Antibody Fv variants against a MIP18 family-like domain-containing protein

The target was a MIP18 family-like domain-containing protein, modelled with the sequence: MGRKHVALQRRVARVLAGWNDPHDTKPYPQLDIVQQVDIAEDGEVNLTVKPARPHCPCCLLDLDALRKRLLEVKGVSFVQINVVDIPAAPRWTRAVNR

The starting Fv, numbered sequentially along its heavy (HC) and light (LC) chains, was: VH: EVQLVQSGAEVKKPGASVKVSCKASGYDFTKSTIHWVRQAPGQGLEWIGGILARLDAKVYRRKFQGRVTMTADTSTSTVYMELSSLRSEDTAVYYCARETEYDAFDVWGQGTLVTVSS VL: DVQVTQSPSSLSASVGDRVTITCRSSQSLLSNKGKNDLSWYLHKPGKAPQLLIYEASNRASGVPDRFSGSGSGTDFTLTISSLQPEDFATYYCMQSLDAFFTFGQGTKVEIK

The two are predicted to dock like this:
Amino acid sequence: MGRKHVALQRRVARVLAGWNDPHDTKPYPQLDIVQQVDIAEDGEVNLTVKPARPHCPCCLLDLDALRKRLLEVKGVSFVQINVVDIPAAPRWTRAVNR
Amino acid sequence: EVQLVQSGAEVKKPGASVKVSCKASGYDFTKSTIHWVRQAPGQGLEWIGGILARLDAKVYRRKFQGRVTMTADTSTSTVYMELSSLRSEDTAVYYCARETEYDAFDVWGQGTLVTVSS
Amino acid sequence: DVQVTQSPSSLSASVGDRVTITCRSSQSLLSNKGKNDLSWYLHKPGKAPQLLIYEASNRASGVPDRFSGSGSGTDFTLTISSLQPEDFATYYCMQSLDAFFTFGQGTKVEIK
């Protein structure tokens, strides 16, 4: 649990705190979109999300934009977004990560 | 436009606590970390810690762990720093500052003088 | 811990002089995104500190172009190309590489 890992967690949290859902003015954590955040010491970020509107393509595009934004964070080496709790979750997971 | 305005000067005795406020205006303060930095007489700048109000996420410098508490009131756009078990070496000007996404402090409060004397 | 050390601790200069201040870090401040986690501040007695330079070389908004930052890794320089009356102050570098921010001890620039 090094100081650089804590700094990485701080920087990721800052992005998530400011990342608003495209249909709402509230950030992802306040809308319960973010279910889990796993940040490895080597900079691998695994984010588990439940989209607010599973039938809206703009939510999928927004998750792609979030993944790209997280990849710009200092210390981050890899980002994967795991979509859960919607009918097309596996398809969304494949689409967001590629 | 963007401002951080702090509470007024405080005089305290050793062993007491002090709570300094920092009111943000001109931006959504919950999206950025607010930090506290102090300068004791004749000394340089010393970082104390920071709080990200939206997630109630806090980081304190190890030296202050156990003596400092940072809180936020989103309804008044205000953050607070409370320092307990005061000693004479805690005499300083205390500043709040806004962190940018490039890890620097771009907006600062005017400073609050805290004097700890017997 | 990441330590930063400034040189000189103080200097005397005249208006119009070129002033150079250095900051040395105990560890490389270069991130995996190619940015250096080093910023420079100006501080006058009775006033709040002012951000001058972020990410080693970028001027903050409203900062005159006589201020420039350079360096990478462990060695960094703040240069004032032509010192003005309002530039007599104490200058600090700050590292933001890890979770604990650290300021240099400061460099006081005084009028000759």

All structures were predicted, and every verdict on binding was computed from them rather than measured.

The first step was LC D37Y + LC E55Q. In CDR-L1, D37 formed salt bridges with target R11 and K74, while E55 in CDR-L2 only grazed K74. Predicted recognition of the target was far poorer, and the starting design remained the running best. The variant could not be placed reliably on the target. Removing negative charge beside a basic patch was a plausible cause, although neither mutation was tested alone.

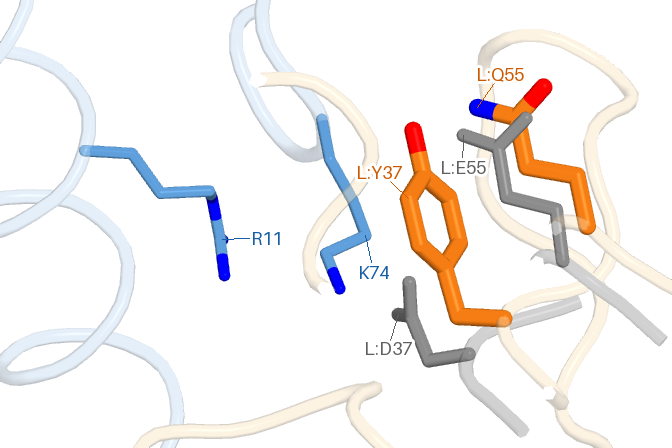
LC D37Y + LC E55Q near target R11 and K74, with old side chains in gray, new ones in orange and target residues in blue. Each close-up shows one of several predicted models, with close polar atoms joined by dashes; the text goes by what most predictions agree on, which may be fewer bonds.

LC F100D replaced a CDR-L3 phenylalanine that lay against target R3. The variant was expected to surpass the running best in binding, and was carried forward. The aspartate kept that contact and added a salt bridge, so charge pairing probably explained the gain. Elsewhere, HC V59 met target V6, and HC Y60 and R62 engaged target R3, while LC D1 lost its salt bridge to R3 and LC L97 its backbone hydrogen bond to target R11.

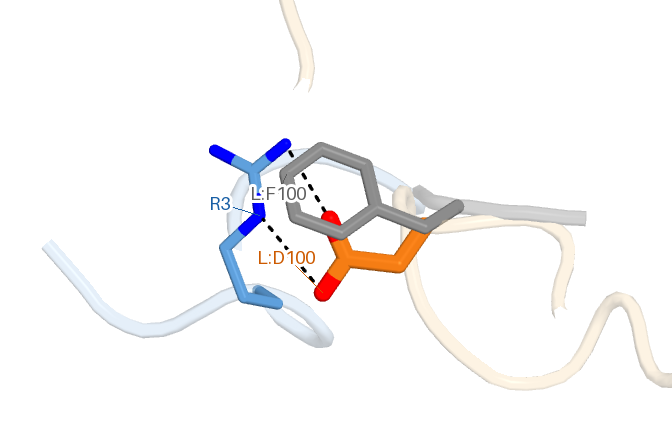
LC F100D beside target R3.

Next came LC D37T + LC A99F. D37 paired with target R11 and K74; A99, in CDR-L3, sat against target R3, V6 and A7 and shared a main-chain hydrogen bond with R3. Binding was predicted to be greatly weakened relative to the running best. No dependable pose emerged. Lost charge, crowding of the target helix by phenylalanine, or both could have been responsible.

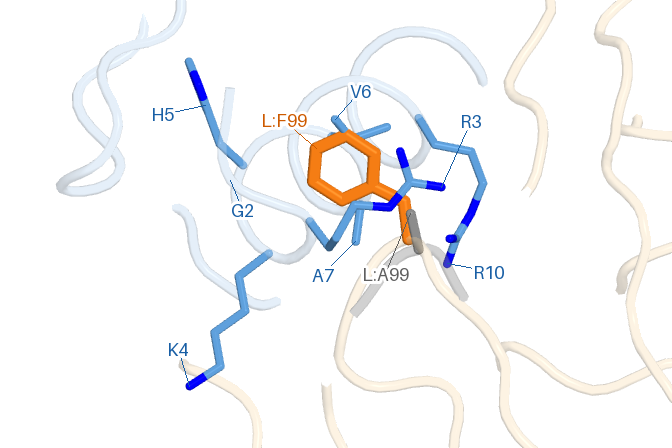
LC A99F laid onto the earlier design's pose, near target R3, V6 and A7.

HC E99D + LC N32Y changed a CDR-H3 glutamate salt-bridged to target R10 and R14, and a CDR-L1 asparagine hydrogen-bonded to the backbone of target G75 and V76. Against the running best, computed binding was much worse. The binding geometry was left uncertain. A shorter acid may have reached the arginines poorly, and tyrosine may have fitted the target loop badly.

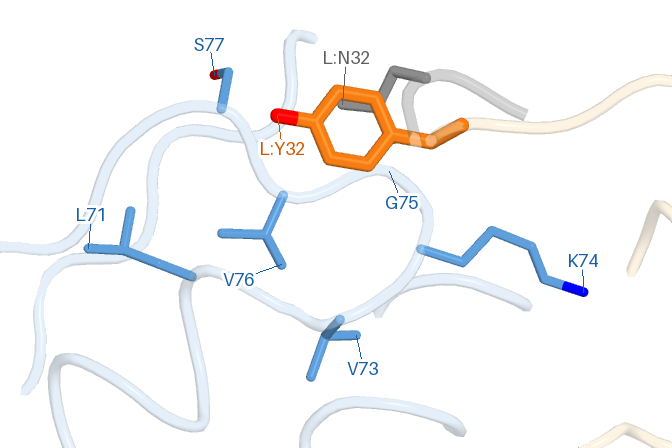
LC N32Y near target K74, G75 and V76.

The following step combined LC N32Y + LC L97S, altering the same asparagine and a CDR-L3 leucine that touched target K4. This pair worsened modelled binding sharply and was set aside. Y32 still met target G75 but lacked the hydrogen bonds to the loop, and S97 only brushed target K4, A7 and R11. HC R54 gained bonds to target N20 and Q30, while HC contacts with target R3 and V6 fell away. The missing asparagine amide was a likely cause, though its effect was not isolated.

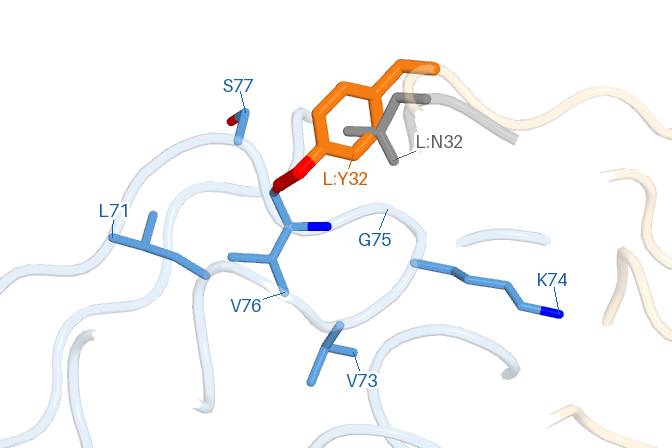
LC N32Y beside target L71 and the stretch from V73 to S77.

In HC T30L + LC K33R, the original CDR-H1 threonine scarcely reached target A17. The CDR-L1 lysine bonded to the backbone of target L71 and V76 and lay along E72, V73 and K74. The variant was predicted to underperform the running best. L30 found no lasting contact, and R33 lost target V73 and V76; some CDR-H3 contacts with target R10, R11 and R14 also disappeared. Lysine's compact amine may have suited the backbone carbonyls better than arginine's broad tip.

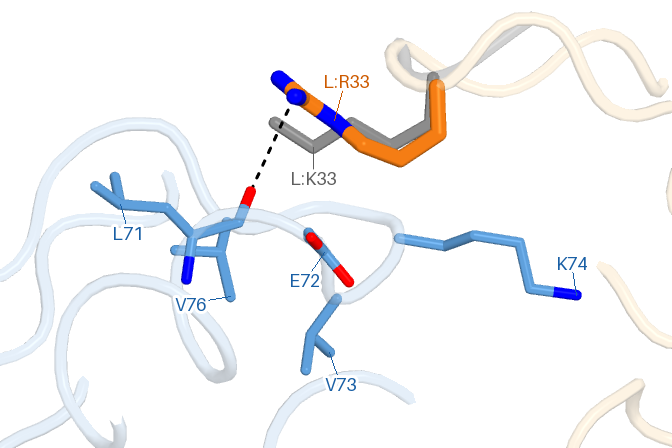
LC K33R near target L71, E72, V73, K74 and V76.

HC D103P replaced a CDR-H3 aspartate that formed salt bridges with target R10, R11, R14 and K74. In this variant, predicted recognition was far poorer than in the running best. No credible complex was obtained. The acid had linked the basic helix to the neighbouring loop, so its loss probably mattered, although proline may also have distorted CDR-H3.

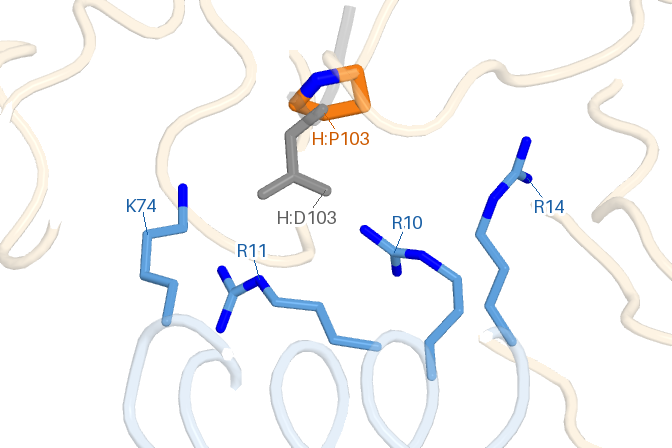
HC D103P among target R10, R11, R14 and K74.

HC R54Y altered a CDR-H2 arginine that bonded to the backbone of target A17 and rested against A17 and P27. The variant was expected to fall far short of the running best in binding. Tyrosine touched target A17 and P29 without the hydrogen bond, and other contacts lapsed, including that of HC L55 with A17. A rigid ring apparently could not stand in for a long, flexible hydrogen-bond donor.

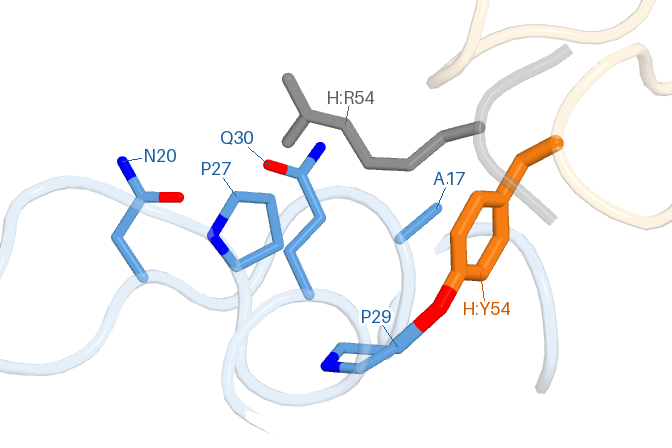
HC R54Y near target A17, P27 and P29.

HC A57R changed a CDR-H2 alanine with no persistent target contact. Predicted binding improved, and the variant became the running best. The arginine bonded to the backbone of target V6 and lay against Q9 and R10. HC E99 also settled against target R14, though a few contacts with target R3 and A7 were lost. The added reach seemingly outweighed the cost of positive charge near a basic surface.

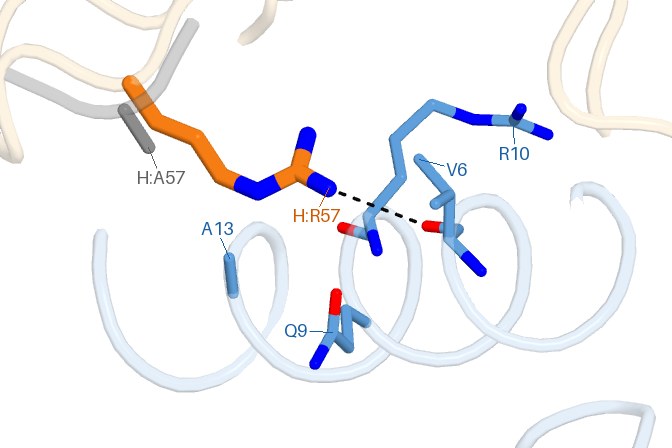
HC A57R near target V6, Q9, R10 and A13.

LC D100W replaced the CDR-L3 aspartate paired with target R3. Computed binding was far worse than for the running best, and the variant had no trustworthy pose. Tryptophan could not form the salt bridge. Since phenylalanine had allowed a defined complex, the larger ring may also have been hard to accommodate.

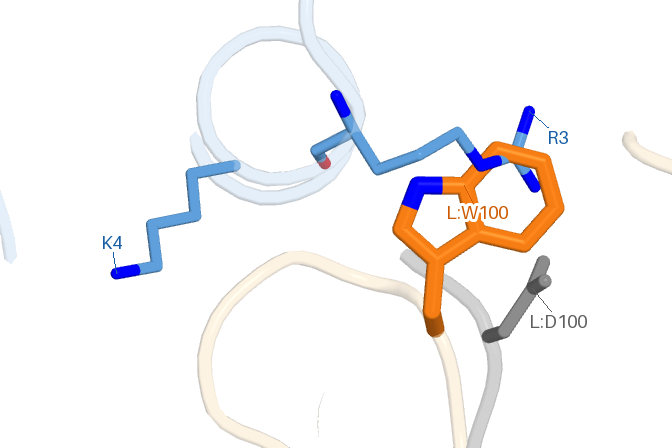
LC D100W laid onto the earlier design's pose, beside target R3 and K4.

HC T100N + LC L97A changed a CDR-H3 threonine with a backbone hydrogen bond to target R14, and the leucine touching target K4. Together they improved modelled binding, and both were carried forward. N100 kept the backbone bond, while A97 hardly reached the target. LC S96 and D98 gained backbone hydrogen bonds to target R10, whereas HC contacts with target V6, Q9 and R69 were lost. The loops may have settled more favorably around R10, but neither mutation could be credited alone.

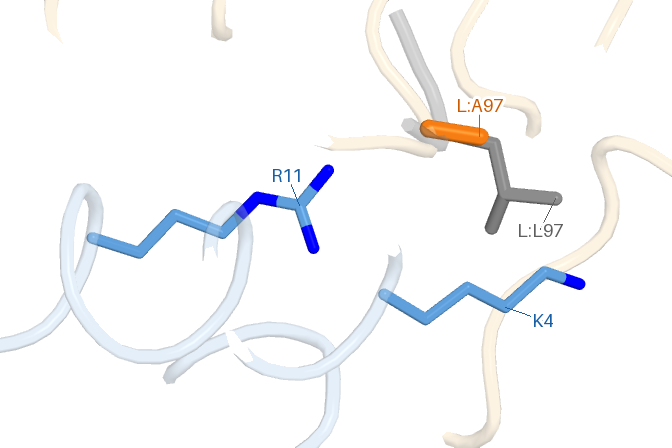
LC L97A near target K4 and R11.

LC D37M + LC F101H altered the aspartate bridging target R11 and K74, and a CDR-L3 phenylalanine resting on target R10. The pair was predicted to underperform the running best by a wide margin. Its placement was unresolved. Every variant lacking D37 had fared this way, which suggested a need for the acid, although each carried a second mutation.

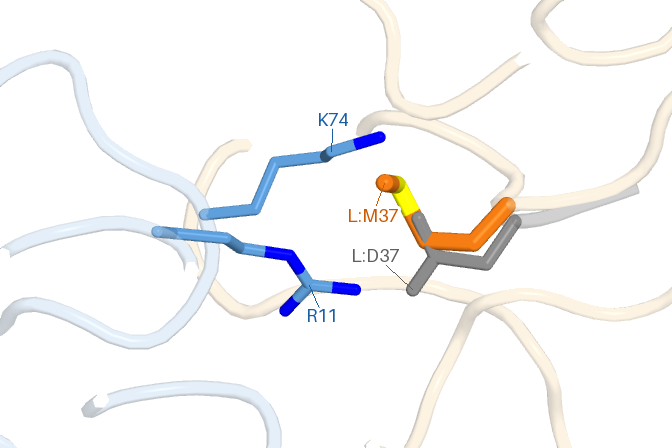
LC D37M laid onto the earlier design's pose, near target R11 and K74.

LC A99L enlarged the alanine that touched target R3 and V6 and bonded to the R3 main chain. Predicted recognition was much poorer than for the running best, with no reliable binding mode. This single mutation suggested that the target helix left little room for a larger side chain, consistent with the earlier phenylalanine variant.

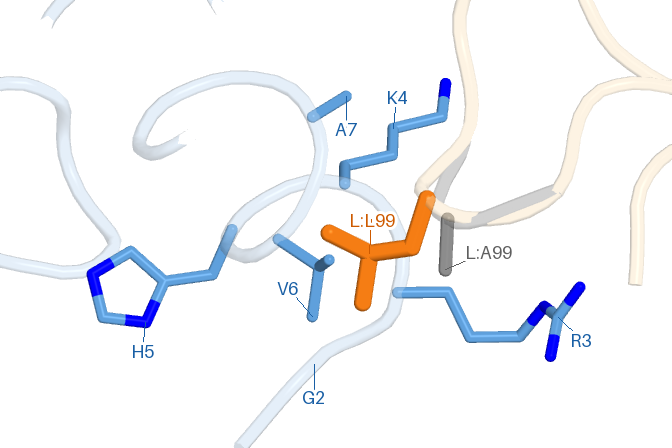
LC A99L laid onto the earlier design's pose, near target R3, V6 and A7.

LC N32S + LC A99G shortened both the asparagine bonded to target G75 and V76 and the alanine against target R3 and V6. The variant was expected to fall short of the running best in binding. Serine bonded only to G75, and glycine kept the main-chain bond to R3 but lost the side-chain contacts. Both residues were probably too small to fill their sites.

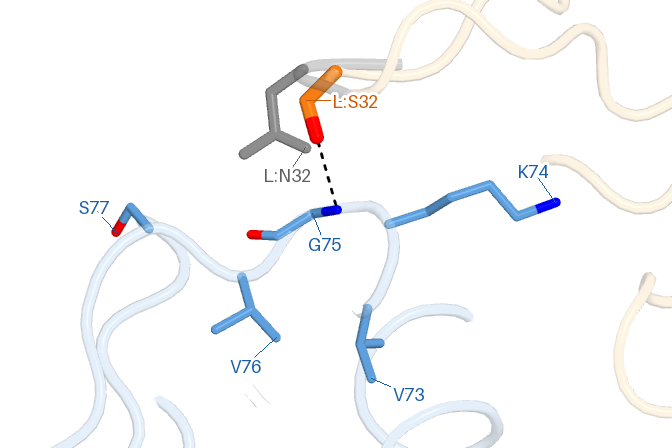
LC N32S near target G75 and V76.

HC D103K + LC N32L replaced the aspartate amid target R10, R11, R14 and K74, and the asparagine bonded to target G75 and V76. Predicted binding was severely weakened relative to the running best. No convincing pose was found. Lysine was likely repelled by the basic cluster, and leucine's side chain could offer the loop no hydrogen bonds.

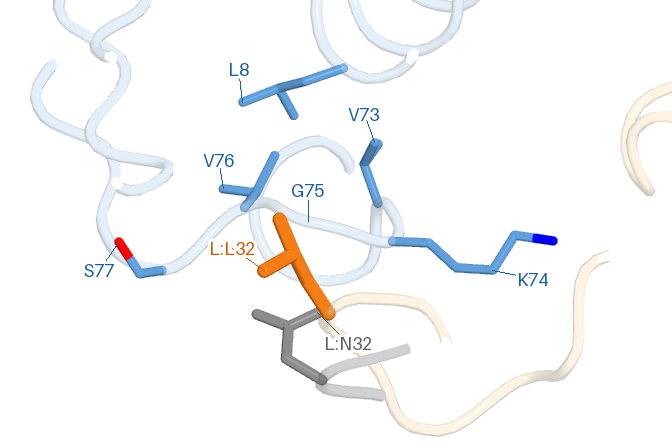
LC N32L laid onto the earlier design's pose, near target K74, G75 and V76.

The best design overall carried HC A57R + HC T100N + LC L97A + LC F100D. It had a confidently modelled interface and was predicted to bind far better than the start. Its sequence was: VH: EVQLVQSGAEVKKPGASVKVSCKASGYDFTKSTIHWVRQAPGQGLEWIGGILARLDRKVYRRKFQGRVTMTADTSTSTVYMELSSLRSEDTAVYYCARENEYDAFDVWGQGTLVTVSS VL: DVQVTQSPSSLSASVGDRVTITCRSSQSLLSNKGKNDLSWYLHKPGKAPQLLIYEASNRASGVPDRFSGSGSGTDFTLTISSLQPEDFATYYCMQSADADFTFGQGTKVEIK

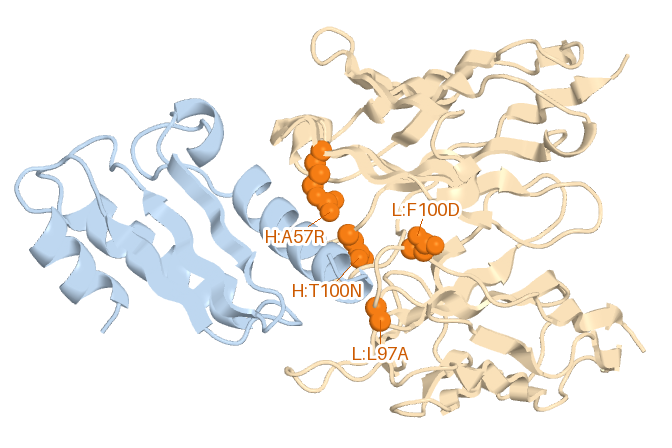
The final complex, with the target in pale blue, the binder in pale orange and side chains that differ from the start as orange spheres.

The predictions favored a binder that met this target's basic face with acids: HC D103 among target R10, R11, R14 and K74, HC E99 at R10 and R14, LC D37 at R11 and K74, and LC D98 and D100 at R3. They also favored hydrogen-bond donors shaped to reach the target backbone, namely arginines at HC 54 and 57, asparagine at LC 32 and lysine at LC 33. Nonpolar contact came from HC L52 and L55 on target A13 and A17, LC F101 on target R10, and a snug alanine at LC 99; alanine at LC 97 was favored in combination with asparagine at HC 100. The predictions disfavored removing or reversing the central acids, placing bulky side chains at LC 99 or LC 100, and exchanging the backbone-binding donors, though much of this evidence came from paired mutations.